Client: How does this 66-residue minibinder sit on its target, a bacterial YbjN domain-containing protein?

Target: MSVFEAVTNFFKQDNWHIEKHEDETAFYTNFGGEHGQWRCYGETRESPAQFVFYSLCPIHIPELKRQDISEFLTRANFDLVIGNFEFDLEDGEIRFKTSIDVEGSHLDFNLIKRLVYTNAVMMDQYLPGITAVAYGAVTPLEAIAKIENEV

Starting binder: MSQLMLKGLLRQTVKSWKQFKASGDIETAQLSHEFMRDLVGEAGIKFPVDEDDAEAYVAAVEEFLQ

Backbone model:
Amino acid sequence: MSVFEAVTNFFKQDNWHIEKHEDETAFYTNFGGEHGQWRCYGETRESPAQFVFYSLCPIHIPELKRQDISEFLTRANFDLVIGNFEFDLEDGEIRFKTSIDVEGSHLDFNLIKRLVYTNAVMMDQYLPGITAVAYGAVTPLEAIAKIENEV
Amino acid sequence: MSQLMLKGLLRQTVKSWKQFKASGDIETAQLSHEFMRDLVGEAGIKFPVDEDDAEAYVAAVEEFLQ
Repeated sequence: MSVFEAVTNFFKQDNWHIEKHEDETAFYTNFGGEHGQWRCYGETRESPAQFVFYSLCPIHIPELKRQDISEFLTRANFDLVIGNFEFDLEDGEIRFKTSIDVEGSHLDFNLIKRLVYTNAVMMDQYLPGITAVAYGAVTPLEAIAKIENEV
Repeated sequence: MSQLMLKGLLRQTVKSWKQFKASGDIETAQLSHEFMRDLVGEAGIKFPVDEDDAEAYVAAVEEFLQ
């Protein structure tokens, strides 16, 4: 079973609607969380065997707030065990990335589920902080404290 | 695993379990139940319920999430 087939079979079984690219290396889907909805992008490689998944933040950050957002994302990223936020300073795009290299092994259902769910859940949990900082409602430090102390 | 990540994953998985149970997809609901047990077990938490009783287990997870 190819990496692409293993990954797309997971999404089919877990009842996600996906839009496959013609070359069978990538796909789009959507996630509805507690705090918003956003597009997700998945990409697979067969040699080496790899899977990358992105949650694409539904807002682009205006230039005046990119420094504050950079601080927020840096604080959010520190100590994350799985995945990280990425920030394009040129257009204000934020995405959360999870990835794995399984060359010489296999990518099973539970590994795919963990990569996908961790990705979507982390974007959902931090999205209120992203919006609060982007709209100037709180400082990056205040936003992080609110999210990470809600355990 | 942090409590933030654990609780987020459990909330999403409970939601999925309910959706699959309601639609009659028993196999996929069982996978969600198994995933809950894995997440809780990895966190070192044990609920005083029969782990093989999906409805009782989901109720315990929901109480933990409050």

Consultant: Along the binder's first helix, Q3 and L4 meet target V151, and L4 also lies against target Q125 and Y126. Binder M5, L9 and Q12 cover target Y117, T118, V121, M122 and F31. Binder S16 hydrogen-bonds to target Y117, and F20 rests on target D14 and N15. From the second helix, L31 meets target F109, F35 lies across target K113 and R114, and E42 forms a salt bridge with that arginine. These structures and every change in binding discussed here are computed, not measured.

Client: What does the mutation F20Y do in the first round?

Consultant: F20Y is predicted to be harmful. Phenylalanine lies against target D14 and N15, whereas the tyrosine variant has no reliably modelled placement. The added hydroxyl may be hard to accommodate there. The starting design remains the current lead.

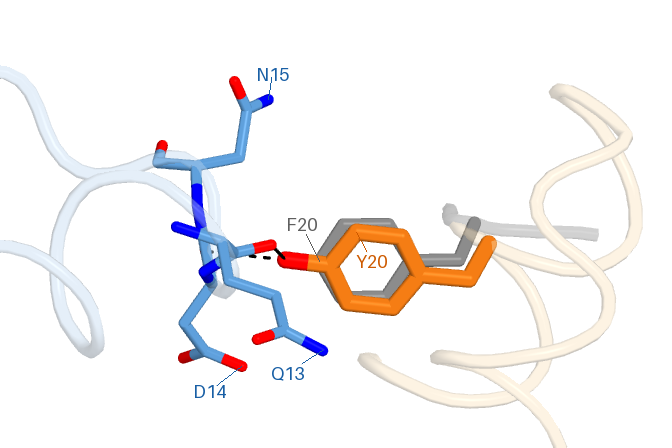
Binder F20Y beside target Q13, D14 and N15, with the old side chain gray, the new one orange and target residues blue. Throughout, dashed lines are the polar contacts of just the one model drawn; the discussion ignores those that don't recur across predictions.

Client: What about D38E, on the second helix?

Consultant: It is predicted to be harmless, with no gain, and is not kept. Aspartate only grazes target R114, while the longer glutamate forms a salt bridge with it. An exposed charge pair may add little, especially as binder E42 already pairs with that arginine.

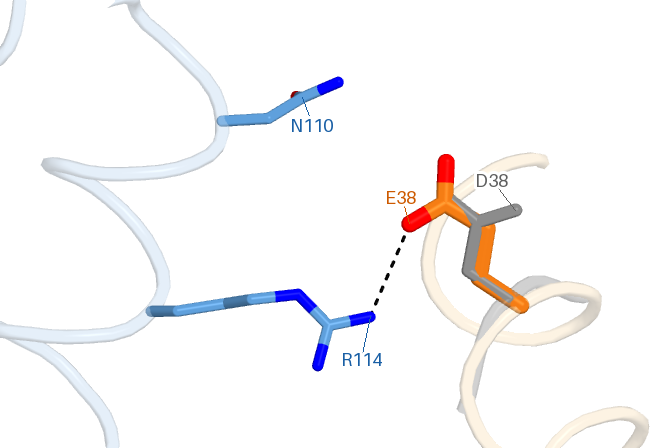
Binder D38E with target N110 and R114.

Client: And M5F?

Consultant: The calculation strongly disfavors it. Methionine fits against target T118 and M122, but with phenylalanine no dependable complex emerges. The rigid ring may suit this particular design less well than a flexible chain.

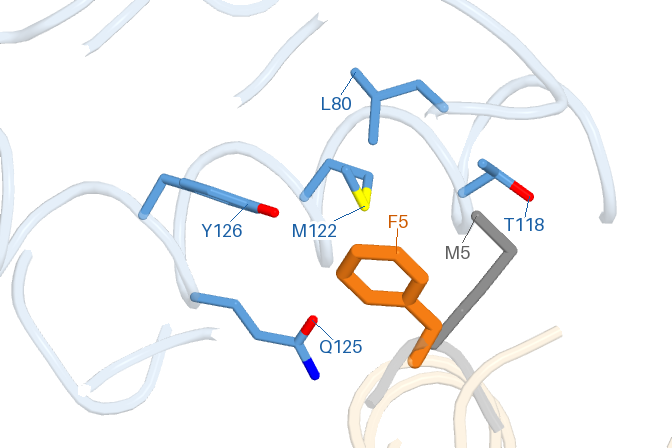
Binder M5F among target L80, T118, M122, Q125 and Y126.

Client: How does L9E fare?

Consultant: It is predicted to be very harmful. Leucine covers target Y117 and V121, and glutamate leaves the binder's position uncertain. Burying a charge against that nonpolar surface is probably costly.

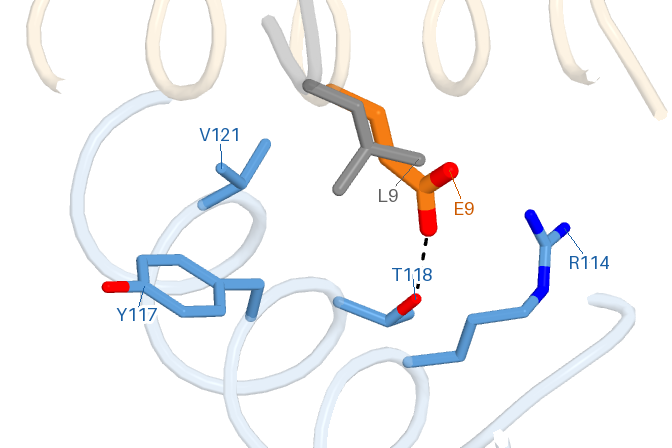
Binder L9E near target R114, Y117, T118 and V121.

Client: What happens with L4S?

Consultant: L4S is heavily disfavored by the calculation. Leucine contacts target Q125, Y126 and V151, and its backbone hydrogen-bonds to that glutamine. The serine variant cannot be placed with confidence, plausibly because a small polar side chain cannot replace that packing.

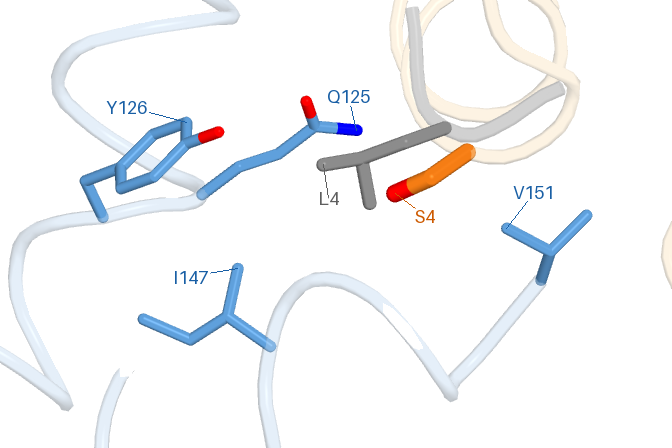
Binder L4S laid onto the earlier design's pose, with target Q125, Y126, I147 and V151.

Client: And G8M?

Consultant: This mutation is predicted to be very harmful, so the starting design is still the current lead. Glycine scarcely reaches target V121 and Q125, and methionine yields no trustworthy arrangement. The contacts do not reveal why.

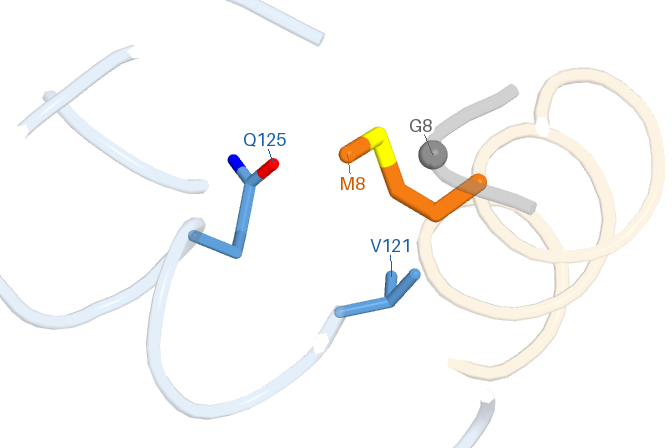
Binder G8M beside target V121 and Q125.

Client: What does Q3L do?

Consultant: Q3L is predicted to be helpful, and the variant becomes the current lead. Both side chains rest on target V151. The partner is unchanged, so the gain may come from giving that valine a nonpolar neighbor, or from leucine's liking for helices.

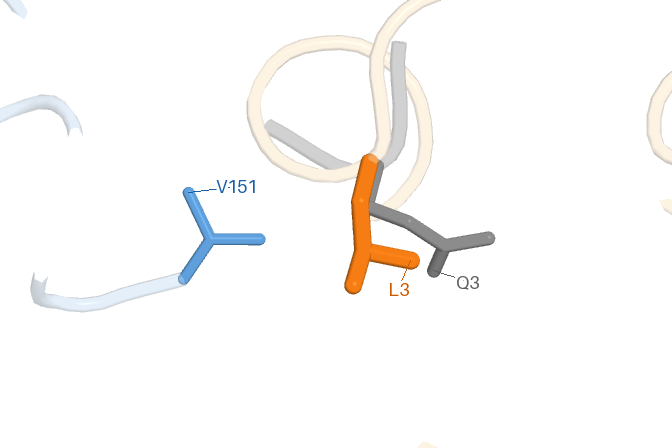
Binder Q3L with target V151.

Client: How does the round with Q12L go?

Consultant: The calculation strongly favors it, and it joins Q3L in the current lead. Glutamine contacts target F31 and Y117; leucine keeps both and adds target V121. Binder M5 also reaches that valine, while binder S16 loses its hydrogen bond to target Y117. Replacing a polar amide on this aromatic, hydrophobic patch probably outweighs the loss.

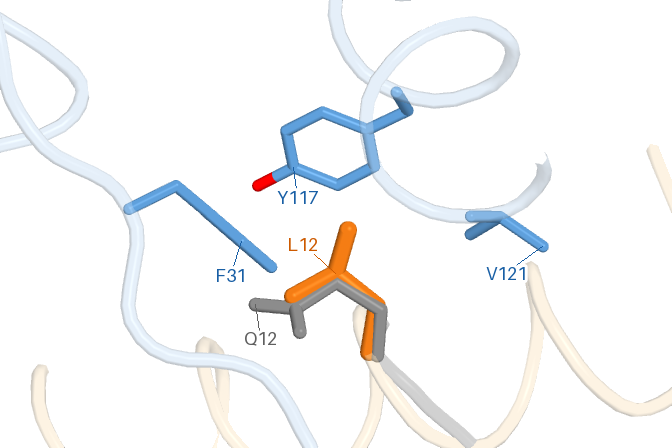
Binder Q12L with target F31, Y117 and V121.

Client: And S16K?

Consultant: It is favored by the calculation and carried forward with Q3L and Q12L. Serine by now only brushes target D14 and Y117. Lysine lies along target D14, forms a salt bridge with it and hydrogen-bonds to its backbone. Its length and positive charge appear to suit this acidic spot.

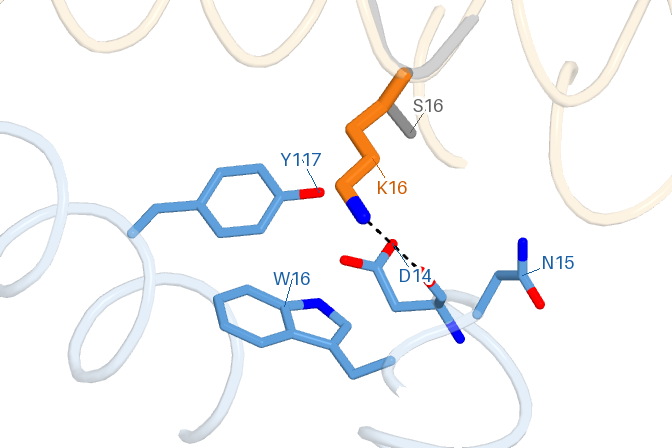
Binder S16K near target D14, N15, W16 and Y117.

Client: What comes of M5L?

Consultant: M5L is predicted to be harmless but no improvement, so methionine stays. Leucine covers the same target residues, T118, V121 and M122, and binder L9 picks up target V121. One medium-sized hydrophobic chain seems to stand in for another.

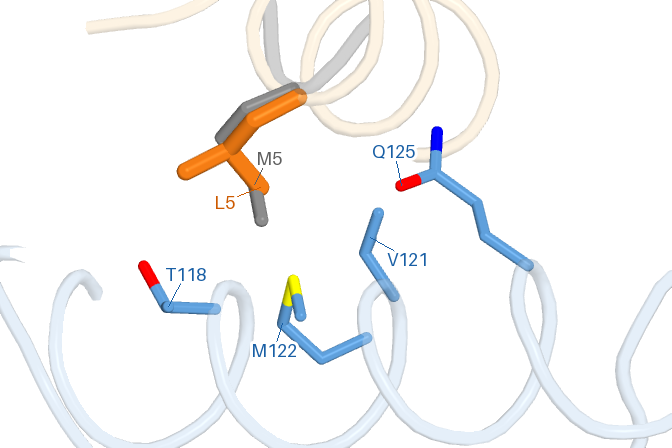
Binder M5L with target T118, V121, M122 and Q125.

Client: What about G8W?

Consultant: The calculation is neutral on it, and it is not adopted. Where glycine hardly meets the target, tryptophan lies against target V121, Q125, Y126 and I147. Binder L9 gains target V121, binder K16 gains target Y117, and binder R11 forms a salt bridge with target E34. However, binder L4 loses its hydrogen bond to target Q125 and its packing against target Q125 and Y126, so gains and losses may cancel. Bulk alone therefore seems not to explain G8M, although that mutation belongs to an earlier design.

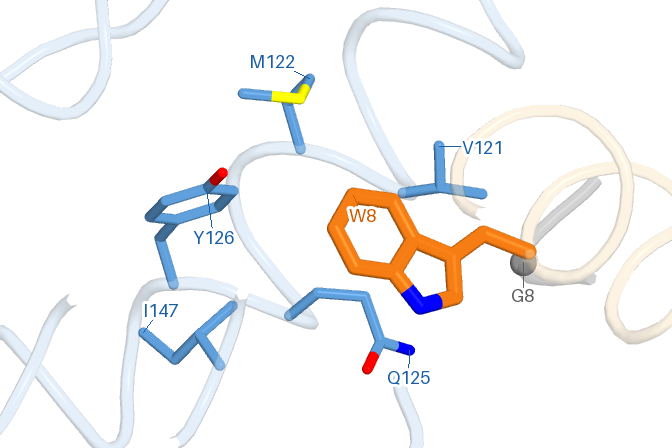
Binder G8W among target V121, M122, Q125, Y126 and I147.

Client: And M5V?

Consultant: It is predicted to be harmless, leaving the current lead unchanged. Methionine sits against target T118, V121 and M122, while the shorter valine only skims target V121, M122 and Q125. Binder L4 also loses touch with target E148. The contacts do not explain why this costs so little.

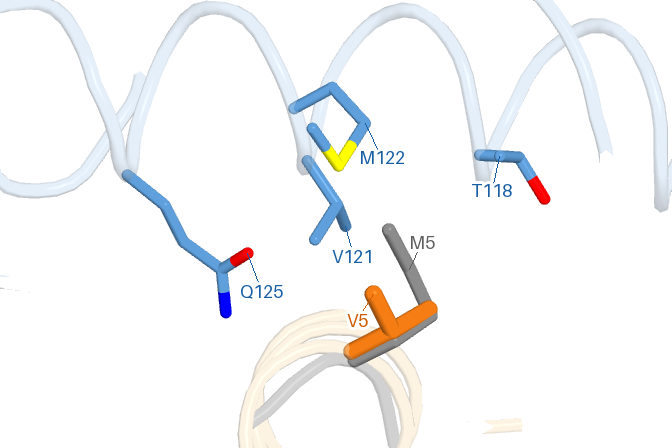
Binder M5V with target T118, V121, M122 and Q125.

Client: How does L12V compare?

Consultant: It is neither favored nor disfavored, and leucine stays. Valine keeps target Y117 but gives up target F31 and V121, and binder L4 loses target Y126. Taken with Q12L, this suggests that nonpolar character matters more here than reach.

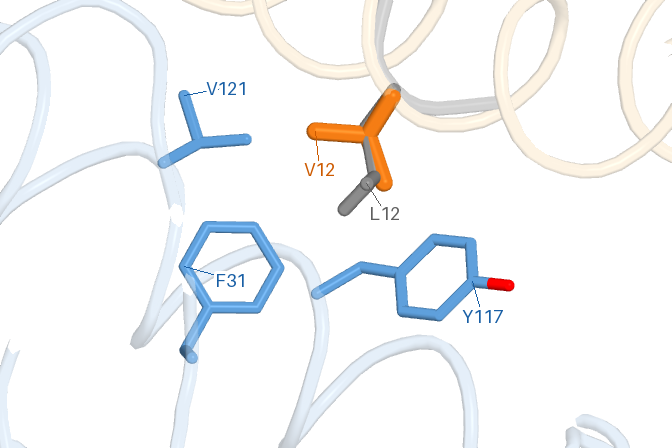
Binder L12V with target F31, Y117 and V121.

Client: What does M5W do?

Consultant: M5W comes out as harmless, without a predicted gain, and is not kept. Tryptophan retains target T118 and M122, trades target V121 for V81 and I82, and hydrogen-bonds to the threonine. Since this large ring is tolerated, size alone is unlikely to explain M5F. The current lead may simply be more forgiving than the starting design.

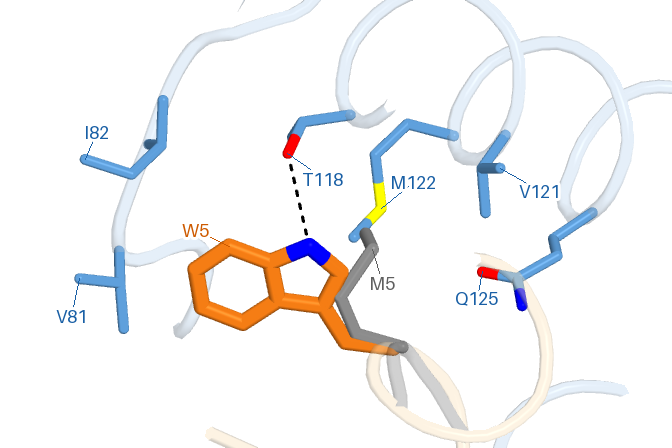
Binder M5W among target V81, I82, T118, V121, M122 and Q125.

Client: And H33F, on the second helix?

Consultant: The calculation is indifferent to it, so histidine remains. Neither side chain makes lasting contact with the target, which probably explains the result.

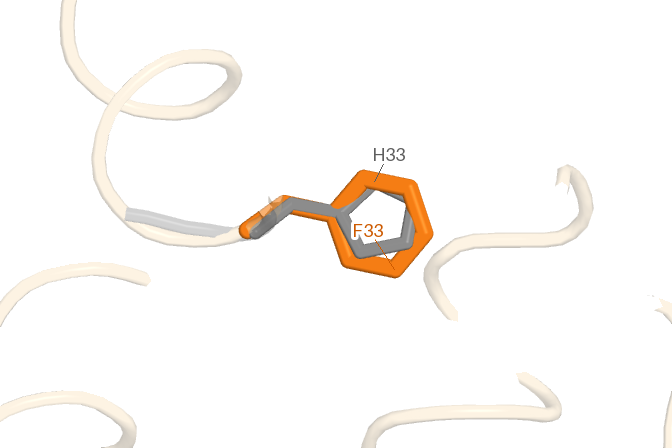
Binder H33F, with no target residue close enough to be drawn.

Client: What happens with L3A?

Consultant: It is predicted to be harmless, though it does not displace the current lead. Alanine meets target V151 as leucine does, so a small nonpolar side chain seems sufficient.

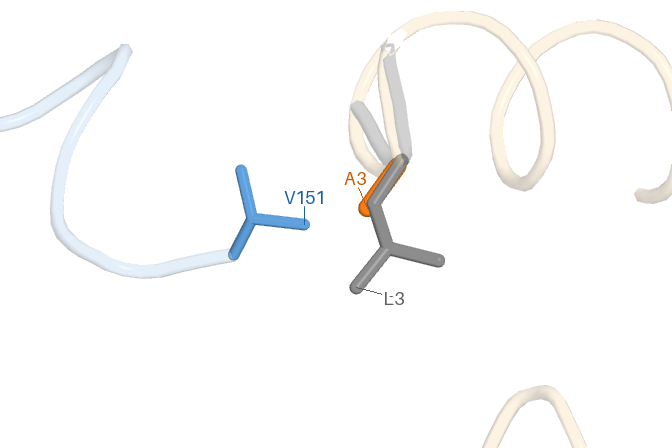
Binder L3A with target V151.

Client: And L9G?

Consultant: L9G is disfavored by the calculation. Leucine rests on target Y117, whereas glycine only grazes target V121. Binder L4 also loses its packing against target E148, and binder K16 its packing against target D14. Glycine probably leaves a gap and may loosen the helix.

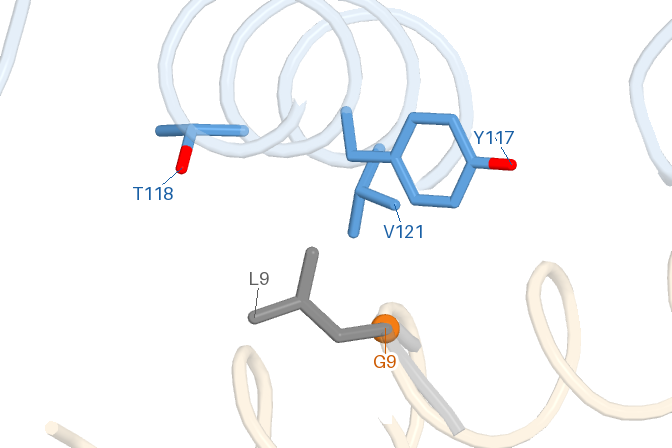
Binder L9G near target Y117, T118 and V121.

Client: Which design comes out best overall?

Consultant: The one carrying Q3L, Q12L and S16K: MSLLMLKGLLRLTVKKWKQFKASGDIETAQLSHEFMRDLVGEAGIKFPVDEDDAEAYVAAVEEFLQ

The calculation strongly favors it over the start, and its interface is modelled with confidence. On its second helix, T28 hydrogen-bonds to target Q13 and F35 also reaches target Y117.

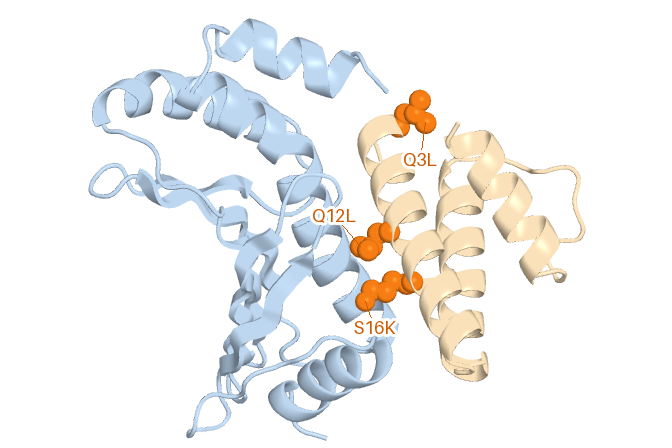
The whole final complex, with the target pale blue, the binder pale orange and side chains that differ from the start as orange spheres.

Client: So what does this target want from a binder?

Consultant: The predictions favor a helix with a hydrophobic face against the target stretch from Y117 to Y126 and nearby F31. Leucine is preferred to the replacements tried at binder positions 4 and 9. Position 12 does well with leucine or valine, and position 3 with leucine or alanine. Beside target D14, the predictions favor lysine at binder position 16 and phenylalanine over tyrosine at 20. Binder L31, F35 and E42 add contacts from the second helix, though their worth is untested.

Binder positions 5 and 8 accept other side chains in the improved design without predicted benefit, while M5F and G8M are strongly disfavored in the starting one, so methionine at 5 and glycine at 8 are the cautious choices. Extra contacts alone do not ensure better predicted binding. Above all, the predictions argue against swapping the leucines at binder positions 4 and 9 for something charged, polar or very small.